Target, an archaeal 4Fe-4S ferredoxin: MYPIINKDYCKGCNLCVEVCPRRVFEKGMEITHRGYYAAVVKYKEQCTNFKIPNGGKPLCEICWLTCPEHAIEFKED

Starting binder, a 118-residue nanobody: QVQLQESGGGLVQAGGSLRLSCAASGYTGSFDAMGWYRQAPGKEREFVAAIASTGYTGYADSVKGRFTISRDNAKNTVYLQMNSLKPEDTAVYYCAAIRYYDYPRRYWGQGTQVTVSS

Co-folded model of the target and the binder:
Amino acid sequence: MYPIINKDYCKGCNLCVEVCPRRVFEKGMEITHRGYYAAVVKYKEQCTNFKIPNGGKPLCEICWLTCPEHAIEFKED
Amino acid sequence: QVQLQESGGGLVQAGGSLRLSCAASGYTGSFDAMGWYRQAPGKEREFVAAIASTGYTGYADSVKGRFTISRDNAKNTVYLQMNSLKPEDTAVYYCAAIRYYDYPRRYWGQGTQVTVSS
Repeated sequence: MYPIINKDYCKGCNLCVEVCPRRVFEKGMEITHRGYYAAVVKYKEQCTNFKIPNGGKPLCEICWLTCPEHAIEFKED
Repeated sequence: QVQLQESGGGLVQAGGSLRLSCAASGYTGSFDAMGWYRQAPGKEREFVAAIASTGYTGYADSVKGRFTISRDNAKNTVYLQMNSLKPEDTAVYYCAAIRYYDYPRRYWGQGTQVTVSS
């Protein structure tokens, strides 16, 4: 599983970029339709959770605790 | 009913140290990520540090190298060791936690005052 960012919620605070221990996120370079530079998931394979099989529980949840807009979800597949 | 209770706040001189604790009650399982926020008068609440259920940590740049977050999963407790304190660290410190199955709910403590005098 790996993080995804919902651009409809993200306001571009970049806290996830700052705090992720695996540096999965980067600052976005494109303005969204809401006028923010939403953060991007650039290195999903570096996420601690990447190798967790379907139905497993995340081993790292820091970005969930820290995102003020709740824009981050974990995708299985 | 789940509650988070902070302790260890107080008055300290600049350059000093404090250790904050936050214990969970009313919950039989562990929290997943736990962490600390702070809010100074007239400012927005800001992130300080977080620790994942498995021990990975993240810090705000303003505290990196001075503060250390840790946890004791058997006690459902998170700690913040604060060293080299500065007057700018003066704030109410809030414990925060999440559970995977309750996302997006974020649990908050009531806060503990930290005051750093020059």

Residues are numbered sequentially along each chain. The site includes the target's helical Glu18, Val19, Ile62, Trp64, Leu65 and Thr66, and its loop residues Pro21, Thr48, Lys57 to Glu61, Cys67 and His70. All structures and binding effects here are computed, not measured. Each step mutates the reference, the best binder so far.

## Step 1

Is Tyr56Glu+Arg106Lys worth synthesizing for tighter binding? Likely yes: predicted binding improves, and it becomes the reference. In CDR2, Tyr56 rests against the target's Thr48 and Cys60, whereas Glu56 leaves Cys60 and hydrogen-bonds to Thr48. In CDR3, Lys106 keeps arginine's hydrogen bond to the target's Leu65 backbone but loses the one to Cys67. A carboxylate plausibly suits Thr48's hydroxyl, though either mutation could be responsible.

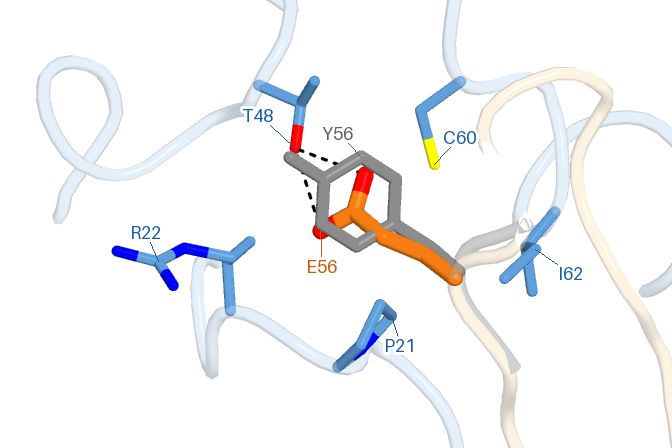
Tyr56Glu near the target's Thr48 and Cys60, with the old side chain gray, the new one orange and target residues blue. Dashes in these pictures mark polar contacts in a single prediction; the description keeps to bonds found in a majority of the models.

## Step 2

What verdict describes the predicted effect of Tyr103Gln on binding? Decline. Both side chains at this CDR3 position touch the target's Trp64, but a flexible, polar amide probably covers the indole less well than an aromatic ring.

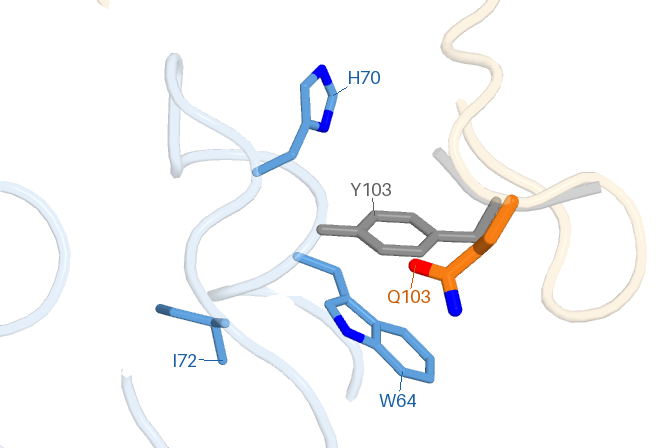
Tyr103Gln with the target's Trp64, His70 and Ile72.

## Step 3

Does Ala52Phe+Gly58Leu outperform the reference? No, it is predicted to do far worse, and cannot be placed reliably on the target. In the reference's CDR2, Ala52 sits against the target's Cys60 and Ile62, while Gly58 grazes Val19 and Ile62. There may be no room for one or both larger side chains.

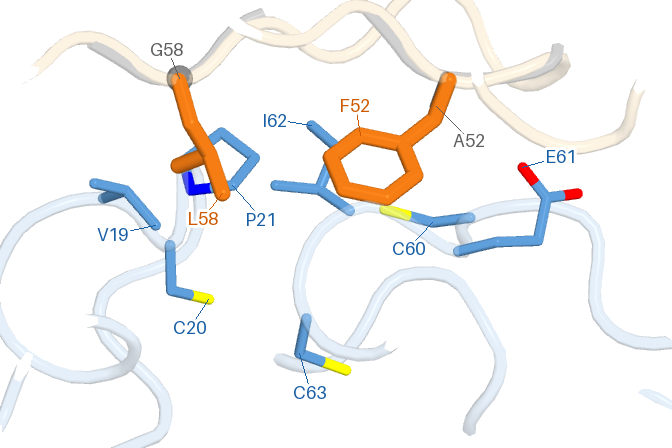
Ala52Phe+Gly58Leu laid onto the reference pose, near the target's Val19, Cys60 and Ile62.

## Step 4

Would Pro104Tyr compromise the binder's hold? Unlikely; the predicted hold is about the same, and the reference stands. Like proline, CDR3's Tyr104 leans on the target's His70, and it adds a hydrogen bond through its backbone. The extra bond may only offset the loss of proline's rigidity.

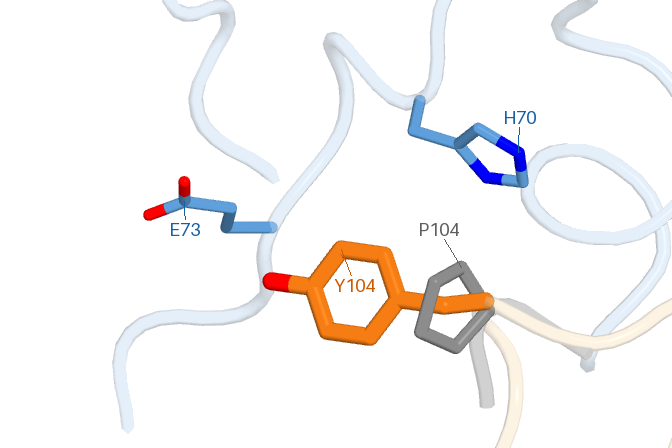
Pro104Tyr with the target's His70 and Glu73.

## Step 5

Does Arg99Glu reduce affinity? Yes, predicted affinity falls sharply. Neither residue at this CDR3 position touches the target consistently, yet the binder's Ala33 loses its contacts with the target's Glu61 and Leu65, while CDR3 makes new ones. The charge reversal may act indirectly, by rearranging the loops.

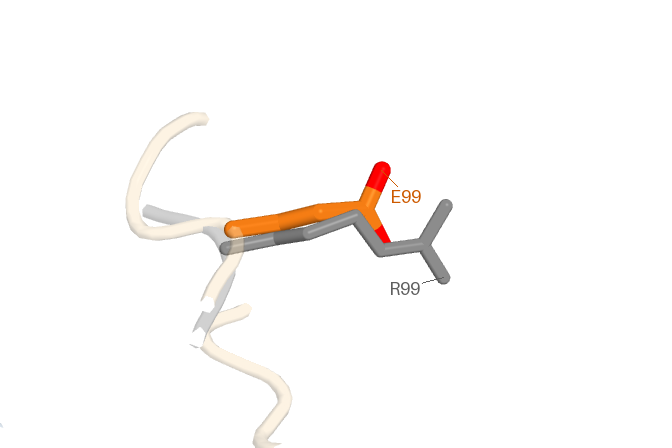
Arg99Glu, with no target residue close enough to draw.

## Step 6

Is Met34Ile+Ala97Trp worth making for a tighter grip? No, it is predicted to bind worse. Position 34 in CDR1 and position 97 in CDR3 only brush the target's Leu65, before and after. The contacts do not explain the decline; disturbed packing within the nanobody is one possibility.

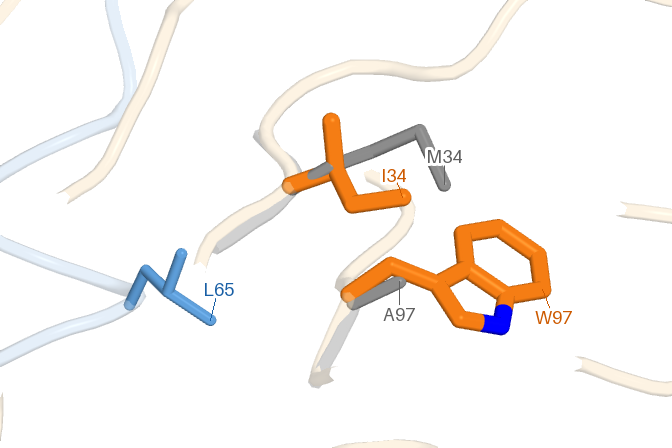
Met34Ile+Ala97Trp with the target's Leu65.

## Step 7

What is Asp32Gly+Lys106Asp expected to do to binding? Weaken. Glycine removes CDR1's salt bridge to the target's Lys57, though it also relieves a like-charge approach to Glu61. Asp106, short and unable to donate a side-chain hydrogen bond, loses lysine's bond to the target's Leu65 backbone. Either loss could matter.

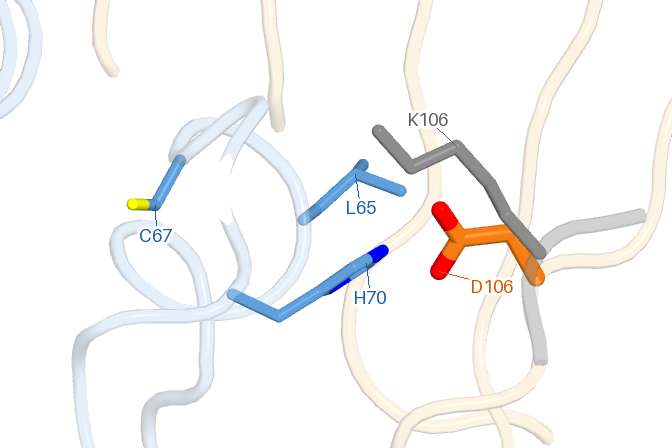
Lys106Asp with the target's Leu65, Cys67 and His70.

## Step 8

Does Asp32Phe+Ala97Gly beat the reference? No, it underperforms in the prediction. Phe32 lies against the target's Lys57 and Glu61 but cannot form a salt bridge, and Gly97 stays at the fringe of Leu65. Both variants lacking Asp32 decline, suggesting that its charge helps, although each carries a second mutation.

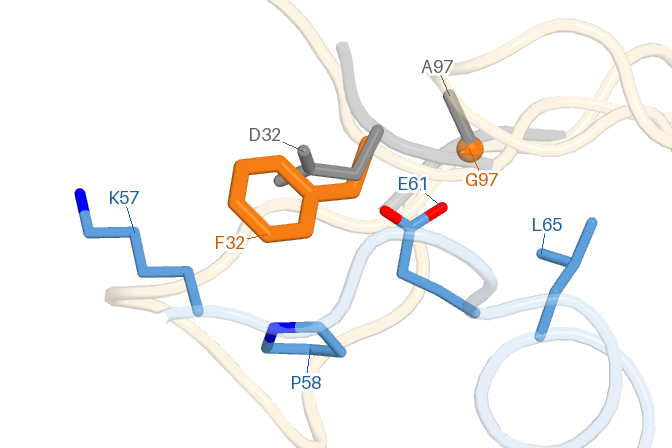
Asp32Phe+Ala97Gly with the target's Lys57, Glu61 and Leu65.

## Step 9

Would Tyr103Thr loosen the binder's hold? Yes, the modelled hold weakens. Threonine still reaches the target's Trp64, but the binder's Lys64 loses its hydrogen bond to the target's Glu18 backbone. Together with glutamine's result, this suggests that Trp64 favors a broad ring at position 103.

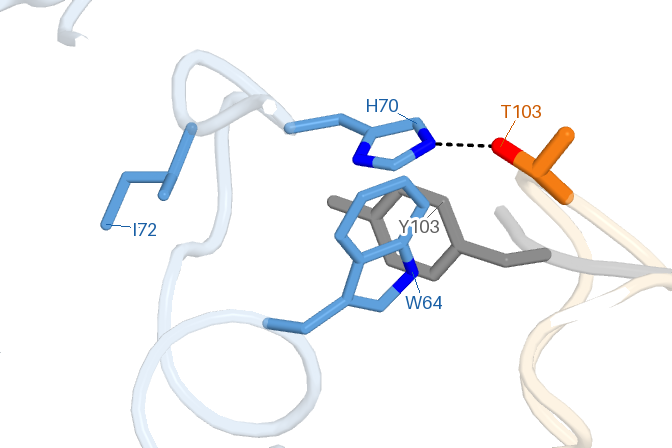
Tyr103Thr with the target's Trp64, His70 and Ile72.

## Step 10

Does Glu56Thr+Pro104Ala lower affinity? Yes, computed affinity drops. Thr56 touches the target's Pro21 but loses the hydrogen bond to Thr48. Ala104 gives up packing against the target's His70 for a bond through its own backbone. Both shorter side chains shed contacts, so either may contribute.

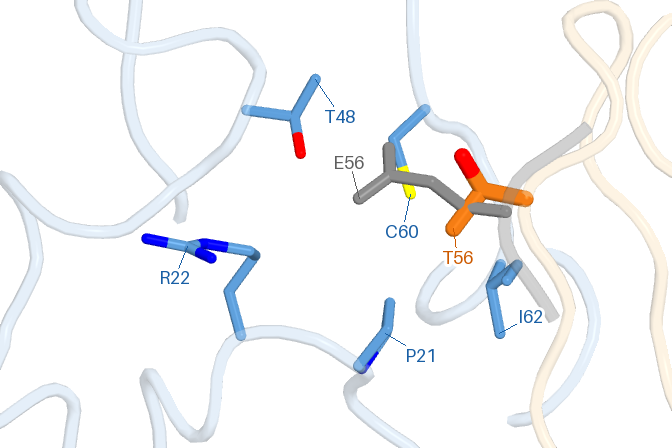
Glu56Thr with the target's Pro21 and Thr48.

## Step 11

Does Phe31Ile+Tyr100Val merit synthesis as a tighter binder? Likely yes: predicted binding improves, making it the new reference. CDR3's Val100 retains tyrosine's contacts with the target's Lys57, Pro58 and Trp64, so a compact hydrophobic group seems sufficient. Position 31 in CDR1 has no lasting target contact either way, but neighboring Ser30 gains a hydrogen bond to Lys57. The loops may settle better, though the credit cannot be divided.

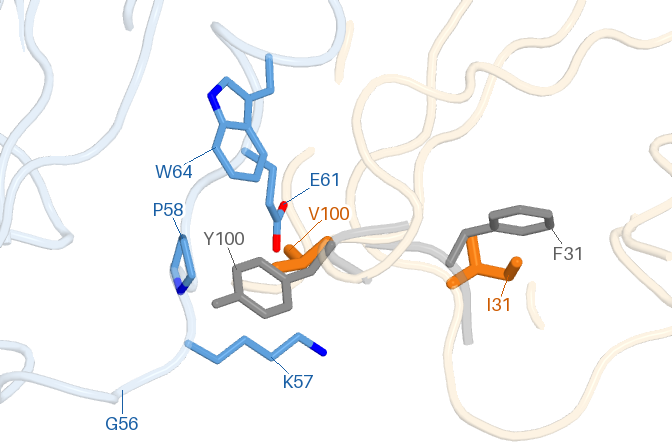
Phe31Ile+Tyr100Val with the target's Lys57, Pro58 and Trp64.

## Step 12

Which word sums up the predicted effect of Thr54Ser? Improvement, and the mutation is carried forward. In CDR2, Thr54 simply rests on the target's Leu59. Now both Ser54 and the binder's Ser53 lie against Leu59 and hydrogen-bond with it backbone to backbone, although the binder's Ala33 loses its bond to the target's Glu61. Removing threonine's methyl group probably lets the main chains align.

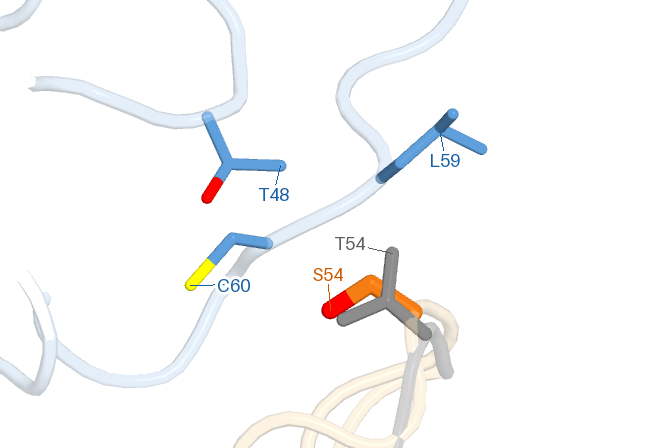
Thr54Ser with the target's Thr48, Leu59 and Cys60.

## Step 13

Does Glu56Thr+Lys106Arg do better than the reference? No, its predicted binding is far worse. Arg106 regains the hydrogen bond to the target's Cys67 backbone, but Thr56 again loses Thr48, and the binder's Ser53 loses its main-chain pairing with the target's Leu59. Thr56 appears in step 10's decline too, making it a suspect, though it is never tested alone.

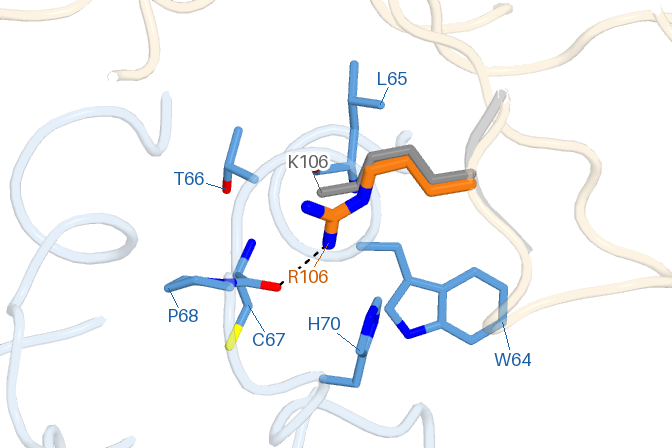
Lys106Arg with the target's Leu65 and Cys67.

## Step 14

Would Ser53Asp+Ser54Met compromise the grip on the target? Yes, severely, according to the prediction. Asp53 loses serine's hydrogen bonds to the target's Leu59 and Glu61. Met54 still touches Leu59, but without the backbone pairing. Repulsion between Asp53 and Glu61, methionine's bulk, or both may push CDR2 away.

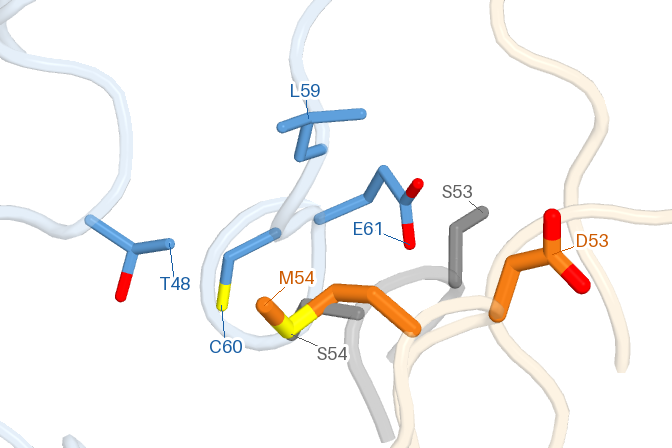
Ser53Asp+Ser54Met with the target's Leu59 and Glu61.

## Step 15

Does Glu56Arg+Thr57Ser cost affinity? Yes, predicted affinity plunges, and no dependable binding pose emerges. In the reference, Glu56 contacts the target's Pro21 and Thr48, while CDR2's Thr57 skims Val19, Pro21 and Ile62. A long, positive arginine may be unwelcome near the target's Arg22, but Ser57 could also contribute.

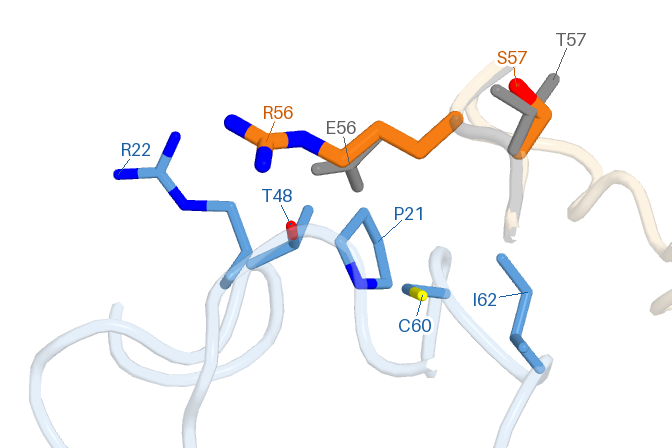
Glu56Arg+Thr57Ser laid onto the reference pose, near the target's Pro21, Arg22 and Thr48.

## Step 16

Is Glu56Asp worth synthesizing to tighten binding? Probably not; predicted binding looks unchanged, and the reference stays. Asp56 no longer packs against the target's Thr48, but keeps the hydrogen bond to it and the contact with Pro21. The carboxylate seems to matter more than its exact reach.

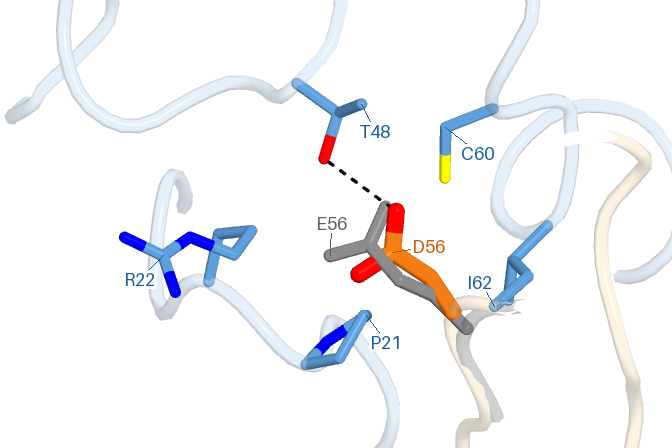
Glu56Asp with the target's Pro21 and Thr48.

## What the target wants

The best design combines Phe31Ile+Thr54Ser+Tyr56Glu+Tyr100Val+Arg106Lys and is predicted, with a confident interface, to bind far better than the start.

Its sequence: QVQLQESGGGLVQAGGSLRLSCAASGYTGSIDAMGWYRQAPGKEREFVAAIASSGETGYADSVKGRFTISRDNAKNTVYLQMNSLKPEDTAVYYCAAIRVYDYPRKYWGQGTQVTVSS

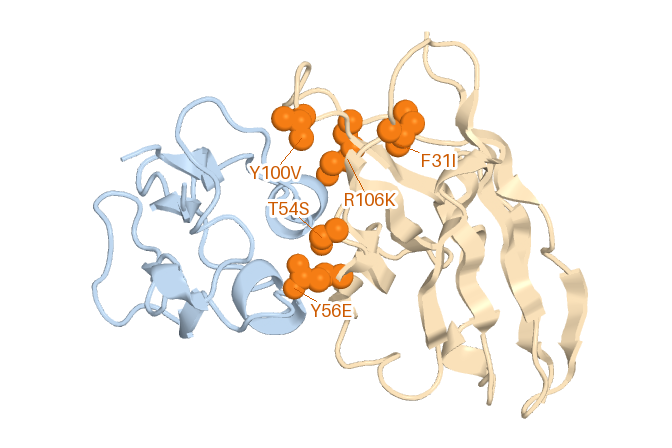
The final complex, with the target pale blue, the binder pale orange and side chains that differ from the start as orange spheres.

In CDR2, the predictions favor serines at 53 and 54, pairing with the target's Leu59 backbone, and an acid at 56, hydrogen-bonded to Thr48. Small residues at 52 and 58 appear to suit the surface around the target's Ile62. In CDR1, they favor keeping Asp32 opposite the target's Lys57.

In CDR3, the target's Trp64 is well served by valine at 100 and tyrosine at 103, and its His70 accepts proline or tyrosine at 104. Lys106 supplies a donor to the target's Leu65 backbone. The binder's Ala33, Tyr37, Phe47 and Ile98 also cover the helix at Leu65 and Thr66, but are never varied.

The predictions argue against glutamine or threonine at 103 and against reversing Arg99's charge, even though it lies off the interface. Paired mutations also counsel against bulk at 52, 58 or 97, an acid at 53 or 106, and threonine or arginine at 56, with the individual effects unresolved.